Editing a minibinder against ribosome-binding factor A

The target is ribosome-binding factor A from Eubacteriales.

Target sequence: MANHRQERINEDAKRAISEIVRELKDPRIPTMCTVTAVHITPDLKFAKVFVSILDSQEVQQKAIKALVSASGYVRRELAHKIDLRNTPQINFVLDNSIEHGTHIAKLINQVCKDSDE

Starting binder sequence: MSEEDKKQLAKLIKHLFDFLKDNPDPSEKVLRKMRRIVRALRKIAARENKKELRRLDRIIDRRLRRKQD

A model of the two together, with the target as the first chain:
Amino acid sequence: MANHRQERINEDAKRAISEIVRELKDPRIPTMCTVTAVHITPDLKFAKVFVSILDSQEVQQKAIKALVSASGYVRRELAHKIDLRNTPQINFVLDNSIEHGTHIAKLINQVCKDSDE
Amino acid sequence: MSEEDKKQLAKLIKHLFDFLKDNPDPSEKVLRKMRRIVRALRKIAARENKKELRRLDRIIDRRLRRKQD
């Protein structure tokens, strides 16, 4: 019954985190990187941040490492952008968990590697 | 095309549309990469997905032409 507050917190965090990620200057993070969902625990201690990266698998792996290394910075910036009593620890995960081993994943890998001519 | 491939394609198409909504002015380099992805997907897509991919291609092409102006 009281899910509207949690949904609002998740949506506010998603918007704020999307802005923060878009401004990151780490070259390992490609431009085609989208925050697709944020799930914050009810006690506000943890936020799982789902990220879709439309690039080769190698770039996806490097990007997620860069995002993880930036999670402290993202947490600090989030505290400035939204008014939460506790700012959650940020845990970045790839939203591509169901894309393994498909023709589409292989096609994206090939197209994205060719673009770096 | 397997059912898993169809699900991934539909999700990928949605992510491409969402990206264009969230990023109204992507760089020429990004637009060219998106165009290559869309055109490669069109070669393997089912007929219904080809309509959406063709729409994406038109949007990307229009934005690329504006960069020349």

All structures and binding outcomes here are computed predictions, not measurements.

1. What is the call on the binder edits Leu16Pro + Ala40Arg: keep, cut, or indifferent? Cut; predicted binding worsens. Originally, Leu16 in helix 1 meets target Leu54, and Ala40 in helix 2 meets target Leu107. The variant cannot be placed reliably. Proline may disrupt its helix, and arginine may suit its nonpolar neighbor poorly.

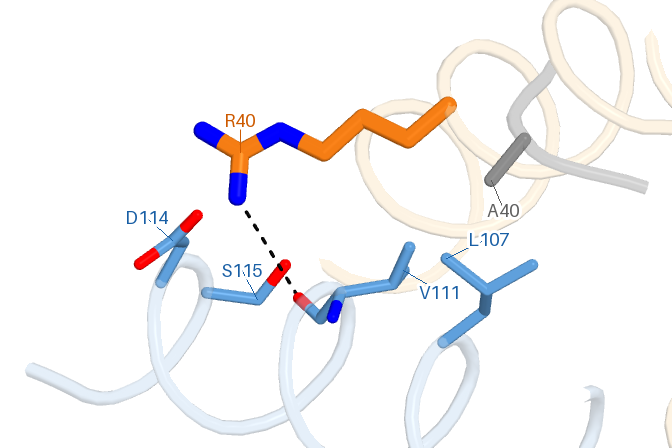
Ala40Arg is shown with the old side chain gray, the new one orange, and target Leu107, Val111, Asp114 and Ser115 blue. Only one of the repeated predictions is pictured each time, with dashes for its possible hydrogen bonds; a bond that most other predictions lack is treated as absent in the text.

2. How would Leu16Phe + Ala40Trp change engagement with the target? It weakens predicted engagement. No dependable bound arrangement emerges. Both replacements are hydrophobic, but their rings may be too bulky beside target Leu54 and Leu107.

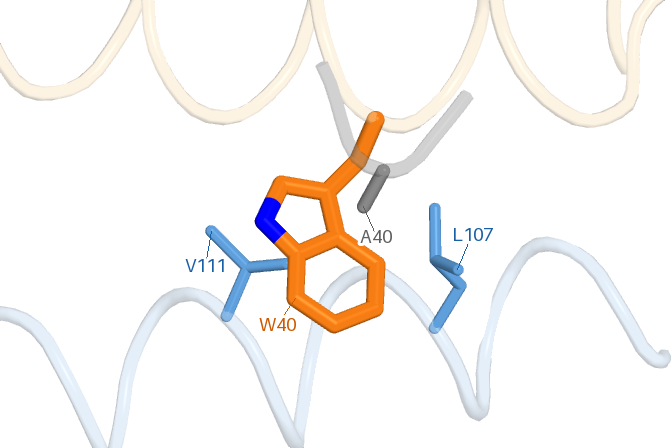
Ala40Trp appears with target Leu107 and Val111.

3. After Met1Lys + Asn23Lys, how well does this binder bind? About as well as before, the prediction says. Binder position 1 loses a faint touch on target Ile104, while position 23 grazes target Thr31 instead of Arg22. Both loop contacts seem marginal. Binder Val30 also leaves target Met32, and neither edit is kept.

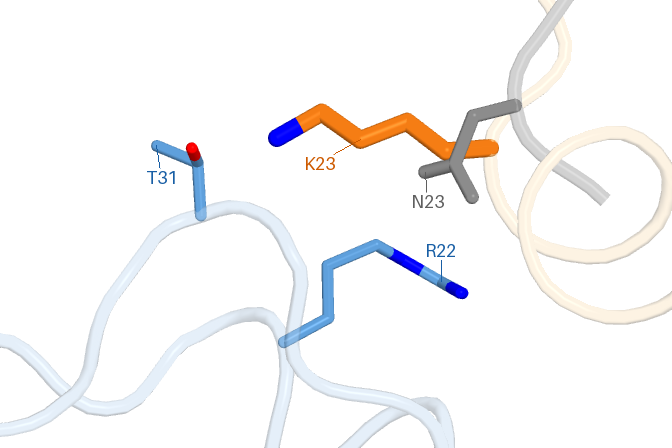
Asn23Lys appears with target Arg22 and Thr31.

4. How does Phe19Leu + Leu41Tyr look for binding? Poor; modelled binding deteriorates. In the current lead, Phe19 rests on target Met32 and Leu41 skims target Ile104 and Leu107. The variant's placement is uncertain, so either lost ring-to-methionine packing or crowding by tyrosine could be responsible.

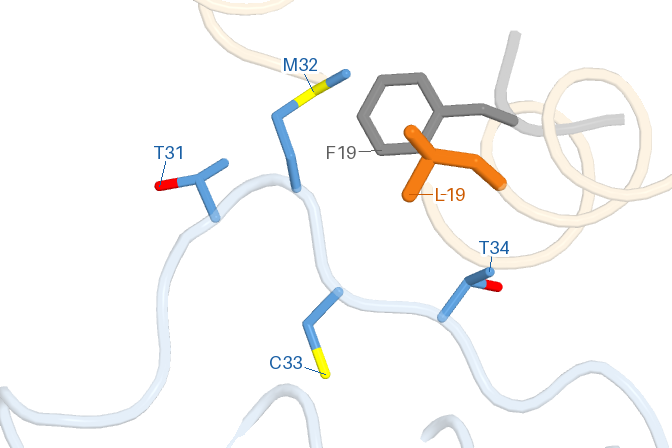
Phe19Leu appears with target Thr31, Met32, Cys33 and Thr34.

5. Might the Gln8Arg + Ala40Phe variant bind more poorly? Yes, poorer binding is expected. Binder Gln8 lies against target Ile98 and hydrogen-bonds to target Thr102, while binder Ala40 faces target Leu107. The new contacts are unresolved, but either larger side chain may lack room.

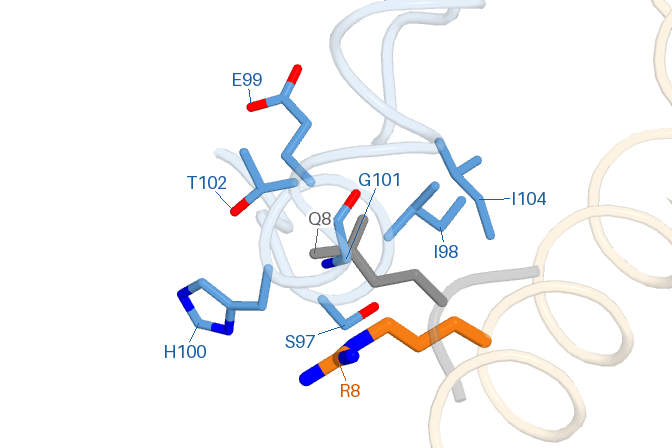
Gln8Arg appears with target Ile98, Thr102 and Ile104.

6. Keep, cut, or indifferent on Lys33Tyr + Arg36Leu? Cut; computed binding worsens, and no trustworthy complex results. In helix 2, Lys33 had a salt bridge to target Asp55 and lay along target Met32 and Cys112, while binder Arg36 met target Ser115. Removing positive charges near this acidic surface is a plausible cost.

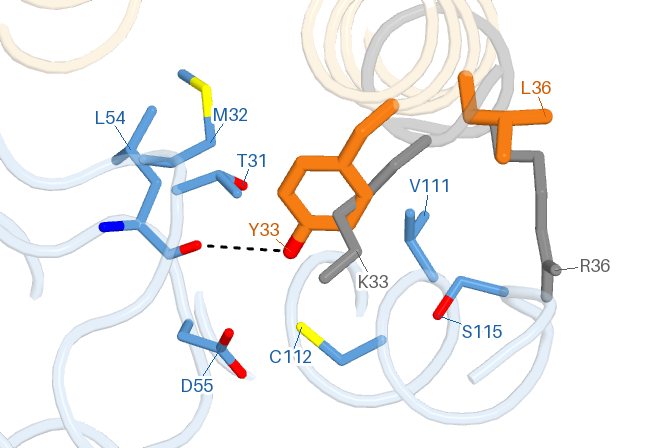
Lys33Tyr + Arg36Leu appears with target Met32, Asp55, Cys112 and Ser115.

7. What would Leu16Ala + Ile44Ser do to engagement? It leaves predicted engagement about unchanged, so the current lead stays. Binder Ala16 scarcely reaches target Leu54, and position 44 trades packing on target Leu107 for a hydrogen bond to target His103. Binder Ile37 gains target Cys112 as binder Gln8 and Leu12 lose some packing. These changes may offset one another.

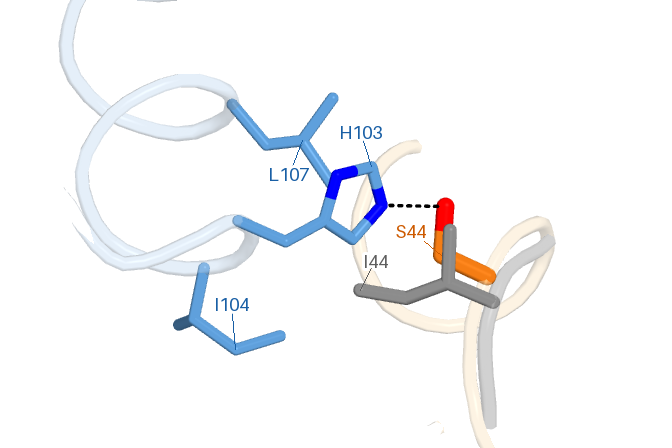
Ile44Ser appears with target His103, Ile104 and Leu107.

8. After Leu16Ala + Ile37Ala, how well does the design bind? Less well, by prediction, with no reliable placement. Binder Ile37 had lightly touched target Met32, Leu54, Val111 and Cys112. Since Leu16Ala is tolerated in round 7, suspicion falls on Ile37Ala, or on shrinking both side chains near target Leu54 together.

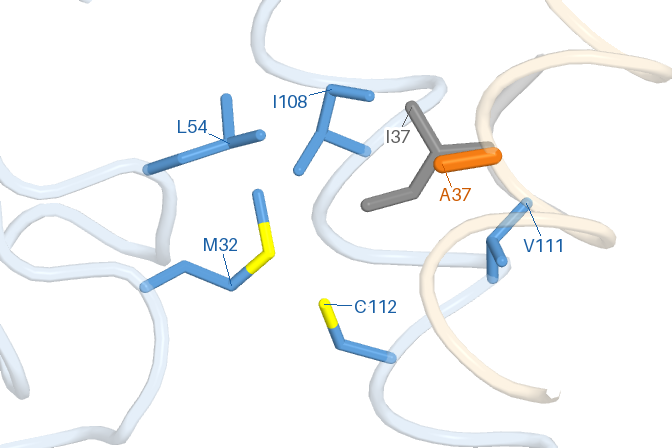
Ile37Ala appears with target Met32, Leu54, Val111 and Cys112.

9. How does Gln8Ala look for binding? Promising: predicted binding improves, and this becomes the current lead. Alanine gives up the hydrogen bond to target Thr102 but nestles against target Ile98 and Ile104. Binder Asp5 gains contact with target Gly101 and hydrogen bonds to the backbone of target Thr102 and His103. The smaller residue probably lets helix 1 seat more closely.

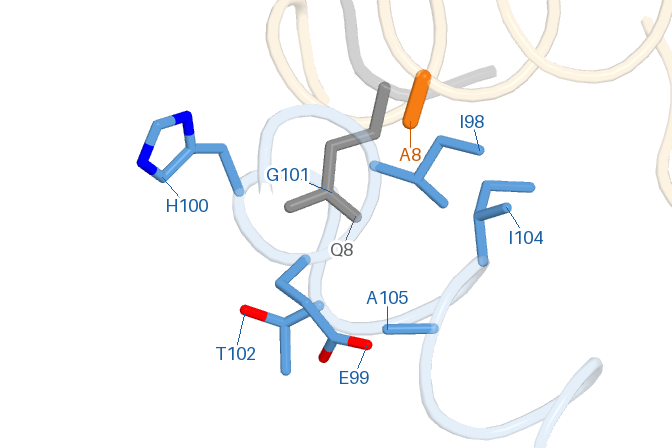
Gln8Ala appears with target Ile98, Thr102 and Ile104.

10. Might Asp5Gln + Asp22Glu make binding poorer? Yes, far poorer binding is expected. Binder Asp5 hydrogen-bonds to the backbone of target Thr102, His103 and Ile104, a stretch that glutamine only brushes. Binder Glu22 turns a faint contact with target Arg22 into a salt bridge, but packing is lost elsewhere. A short carboxylate likely suits the exposed backbone NH groups where the target helix begins.

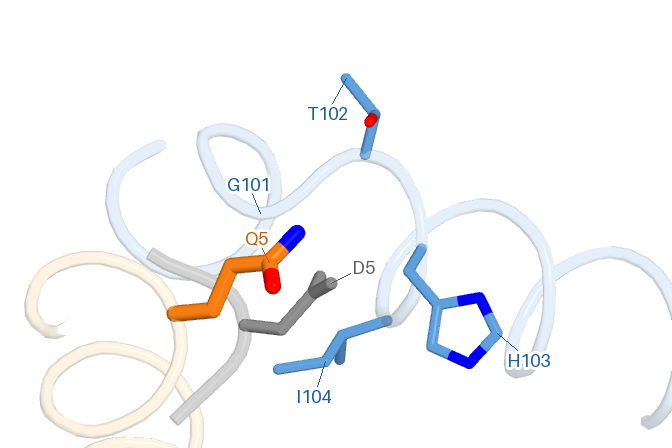
Asp5Gln appears with target Gly101, Thr102, His103 and Ile104.

11. Is Asp18Ile + Asn23Phe one to keep, cut, or shrug at? Keep; modelled binding improves. Binder Ile18 reaches target Thr34, where aspartate had no lasting contact, and binder Phe23 leans on target Arg22, which asparagine only grazed. Binder His15 and Leu41 also gain packing. Added nonpolar contact may explain the gain, though neither edit is isolated.

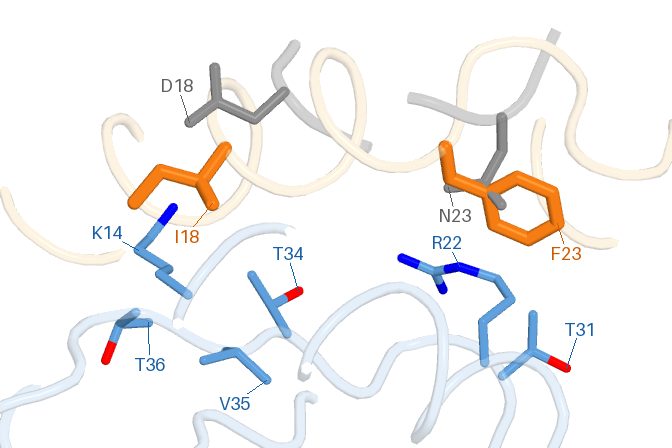
Asp18Ile + Asn23Phe appears with target Arg22, Thr31 and Thr34.

12. How would Asp5Thr change engagement? It weakens computed engagement. Threonine still touches target Ile104 but loses the backbone hydrogen bonds, and binder Ala8 comes away from target Ile98 and Ile104. This lone edit supports the inference that polarity alone cannot replace aspartate's charge and shape.

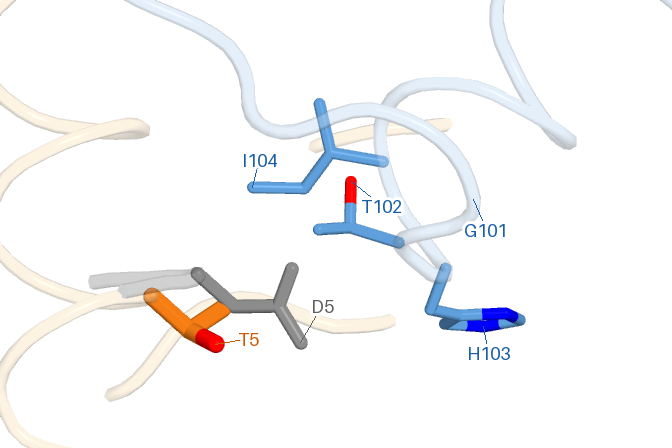
Asp5Thr appears with target Gly101, Thr102, His103 and Ile104.

13. After Leu12Val + His15Leu, how well does the binder bind? Better than before, by prediction, and both edits join the current lead. Binder Val12 retains target Leu54, Ile98 and Ile108. Binder Leu15 settles against target Thr34 and Leu54, giving up histidine's packing and its hydrogen bond to target Ser52. Binder Lys11 gains a hydrogen bond to target Ser97, and binder Lys33 a salt bridge to target Asp116. The overall fit may be snugger, although binder Ile18, Ile37 and Leu41 lose packing.

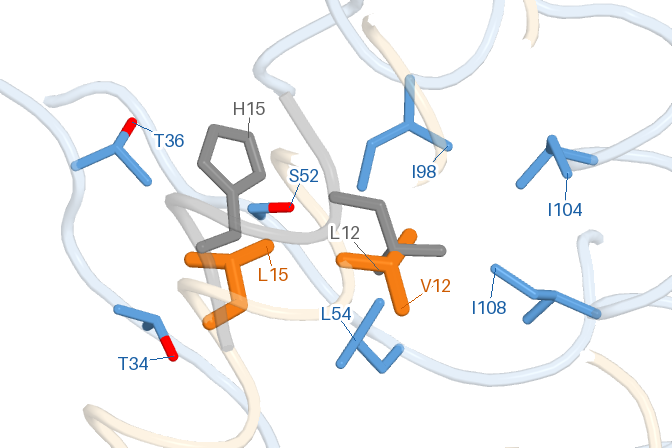
Leu12Val + His15Leu appears with target Thr34, Ser52, Leu54 and Ile98.

14. How does Phe23Asn look for binding? Unremarkable, with predicted binding about unchanged. The binder's ring covers target Arg22 and Thr31, whereas asparagine merely skims that arginine. Phe23 stays, but its contacts seem dispensable in this design.

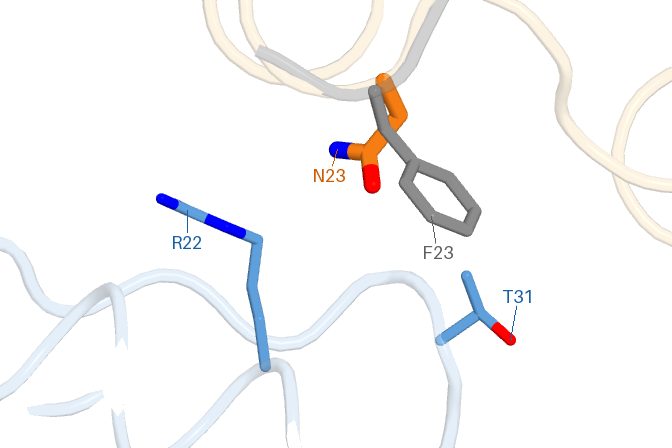
Phe23Asn appears with target Arg22 and Thr31.

15. Might the Leu9Met + Leu16Thr variant bind more poorly? No; similar binding is expected, and neither edit is adopted. Binder Met9 meets target Ile104 as leucine does, while binder Thr16 nearly loses target Leu54. As in round 7, a smaller residue at position 16 seems to cost little.

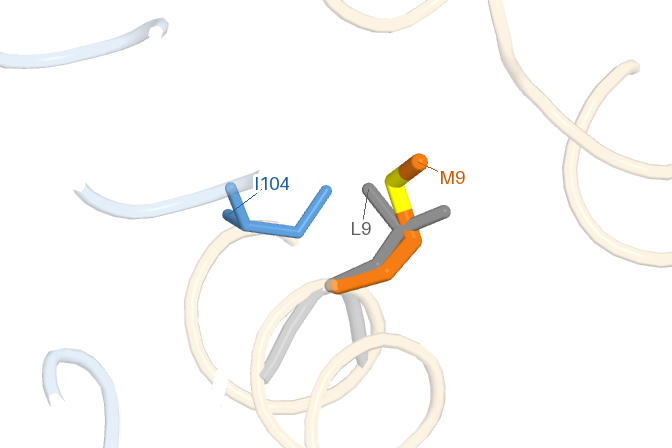
Leu9Met appears with target Ile104.

16. What is the call on Glu4Met + Ile18Leu: keep, cut, or indifferent? Indifferent; computed binding is flat, and the current lead stands. Binder position 4 still rests on target His100, and position 18 still only brushes target Thr34, so the new side chains apparently add little.

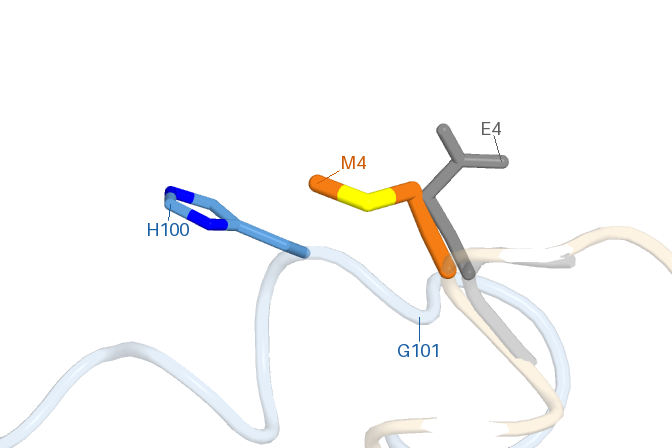
Glu4Met appears with target His100 and Gly101.

17. How would Met34Ser + Ile44Val change engagement? It strengthens predicted engagement, and both edits are carried forward. These smaller helix 2 residues keep their target partners, Met32 and Leu107 respectively. Binder Ile18 regains target Thr34, and binder Lys33 adds packing against target Asp55 and Ser115. The edited residues' own contacts do not explain the gain; the helices may settle differently.

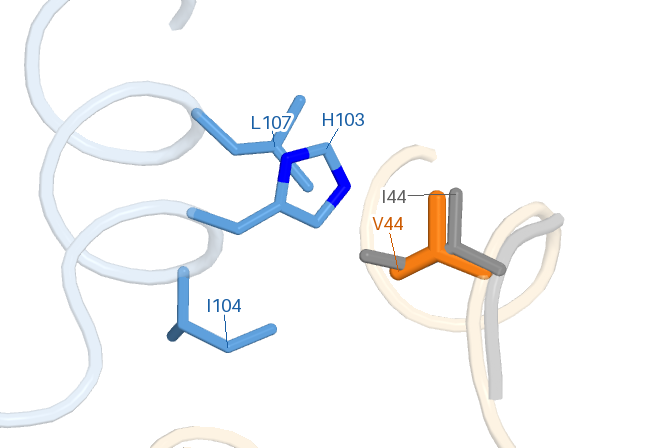
Ile44Val appears with target His103, Ile104 and Leu107.

18. After Ile18Thr + Leu41Arg, how well does this design bind? Far less well, the prediction says, and no credible complex emerges. In the current lead, Ile18 contacts target Thr34 and Leu41 contacts target Ile104. Putting a charge against that isoleucine could be costly, though the smaller, more polar threonine may contribute.

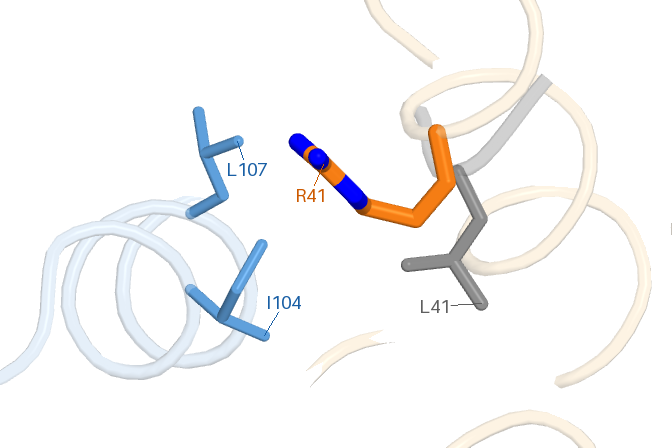
Leu41Arg appears with target Ile104 and Leu107.

19. How does Leu15His + Pro26Ala look for binding? Poor; modelled binding deteriorates. Binder His15 recovers its hydrogen bond to target Ser52 but loses target Thr34, and binder Lys11 loses its salt bridge to target Asp95. This fits a preference for leucine, as in round 13. Binder position 26 makes no stable contact either way, but removing proline could alter its loop.

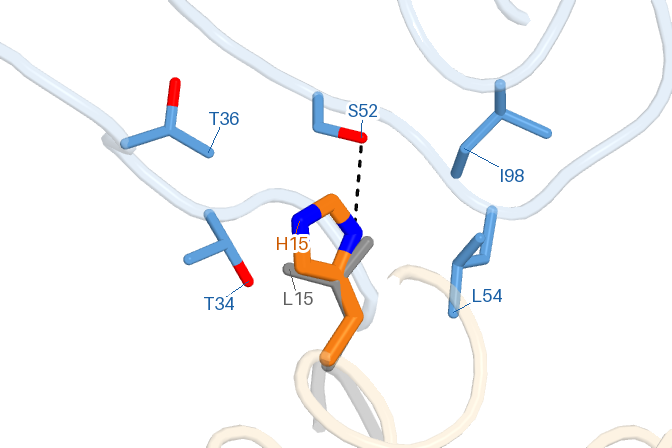
Leu15His appears with target Thr34, Ser52 and Leu54.

The best design comes from round 17 and is predicted to bind far better than the start. It carries Gln8Ala + Leu12Val + His15Leu + Asp18Ile + Asn23Phe + Met34Ser + Ile44Val.

Final binder sequence: MSEEDKKALAKVIKLLFIFLKDFPDPSEKVLRKSRRIVRALRKVAARENKKELRRLDRIIDRRLRRKQD

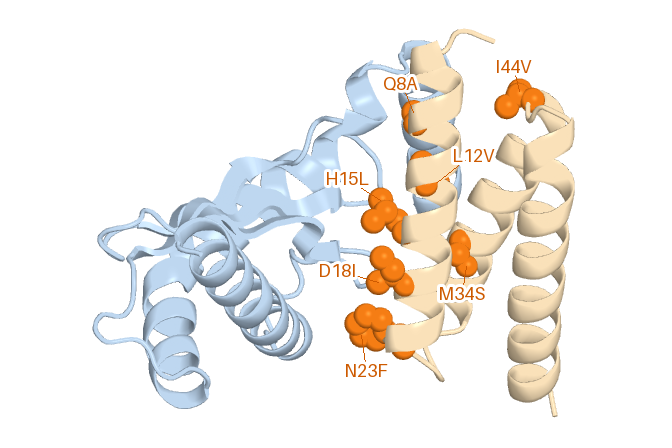
The final complex shows the target in pale blue, the binder in pale orange, and side chains changed from the start as orange spheres.

The predictions most clearly favor aspartate at binder position 5, bonding to the backbone of target Thr102 through Ile104, and a small alanine at position 8 against target Ile98 and Ile104. Single edits support both.

Evidence elsewhere comes mostly from paired edits and contacts. It favors modest nonpolar side chains: binder Val12 and Leu15 around target Leu54, Ile18 on target Thr34, Ile37 on target Cys112, and binder Ala40, Leu41 and Val44 along target Ile104 and Leu107. Binder Phe19 and the small Ser34 meet target Met32. Around this core, charges are matched: binder Lys11 with target Asp95, binder Asp22 with target Arg22, and binder Lys33 with target Asp55 and Asp116. Binder positions 4, 9 and 23 appear tolerant, and position 16 accepts alanine or threonine.

The predictions disfavor glutamine or threonine at binder position 5. Less certainly, they argue against bulk at 8 or 40, proline or phenylalanine at 16, tyrosine or arginine at 41, shrinking 19 or 37, and removing the positive charges at 33 and 36. A hydrogen bond can be worth giving up when the surrounding residues fit better without it.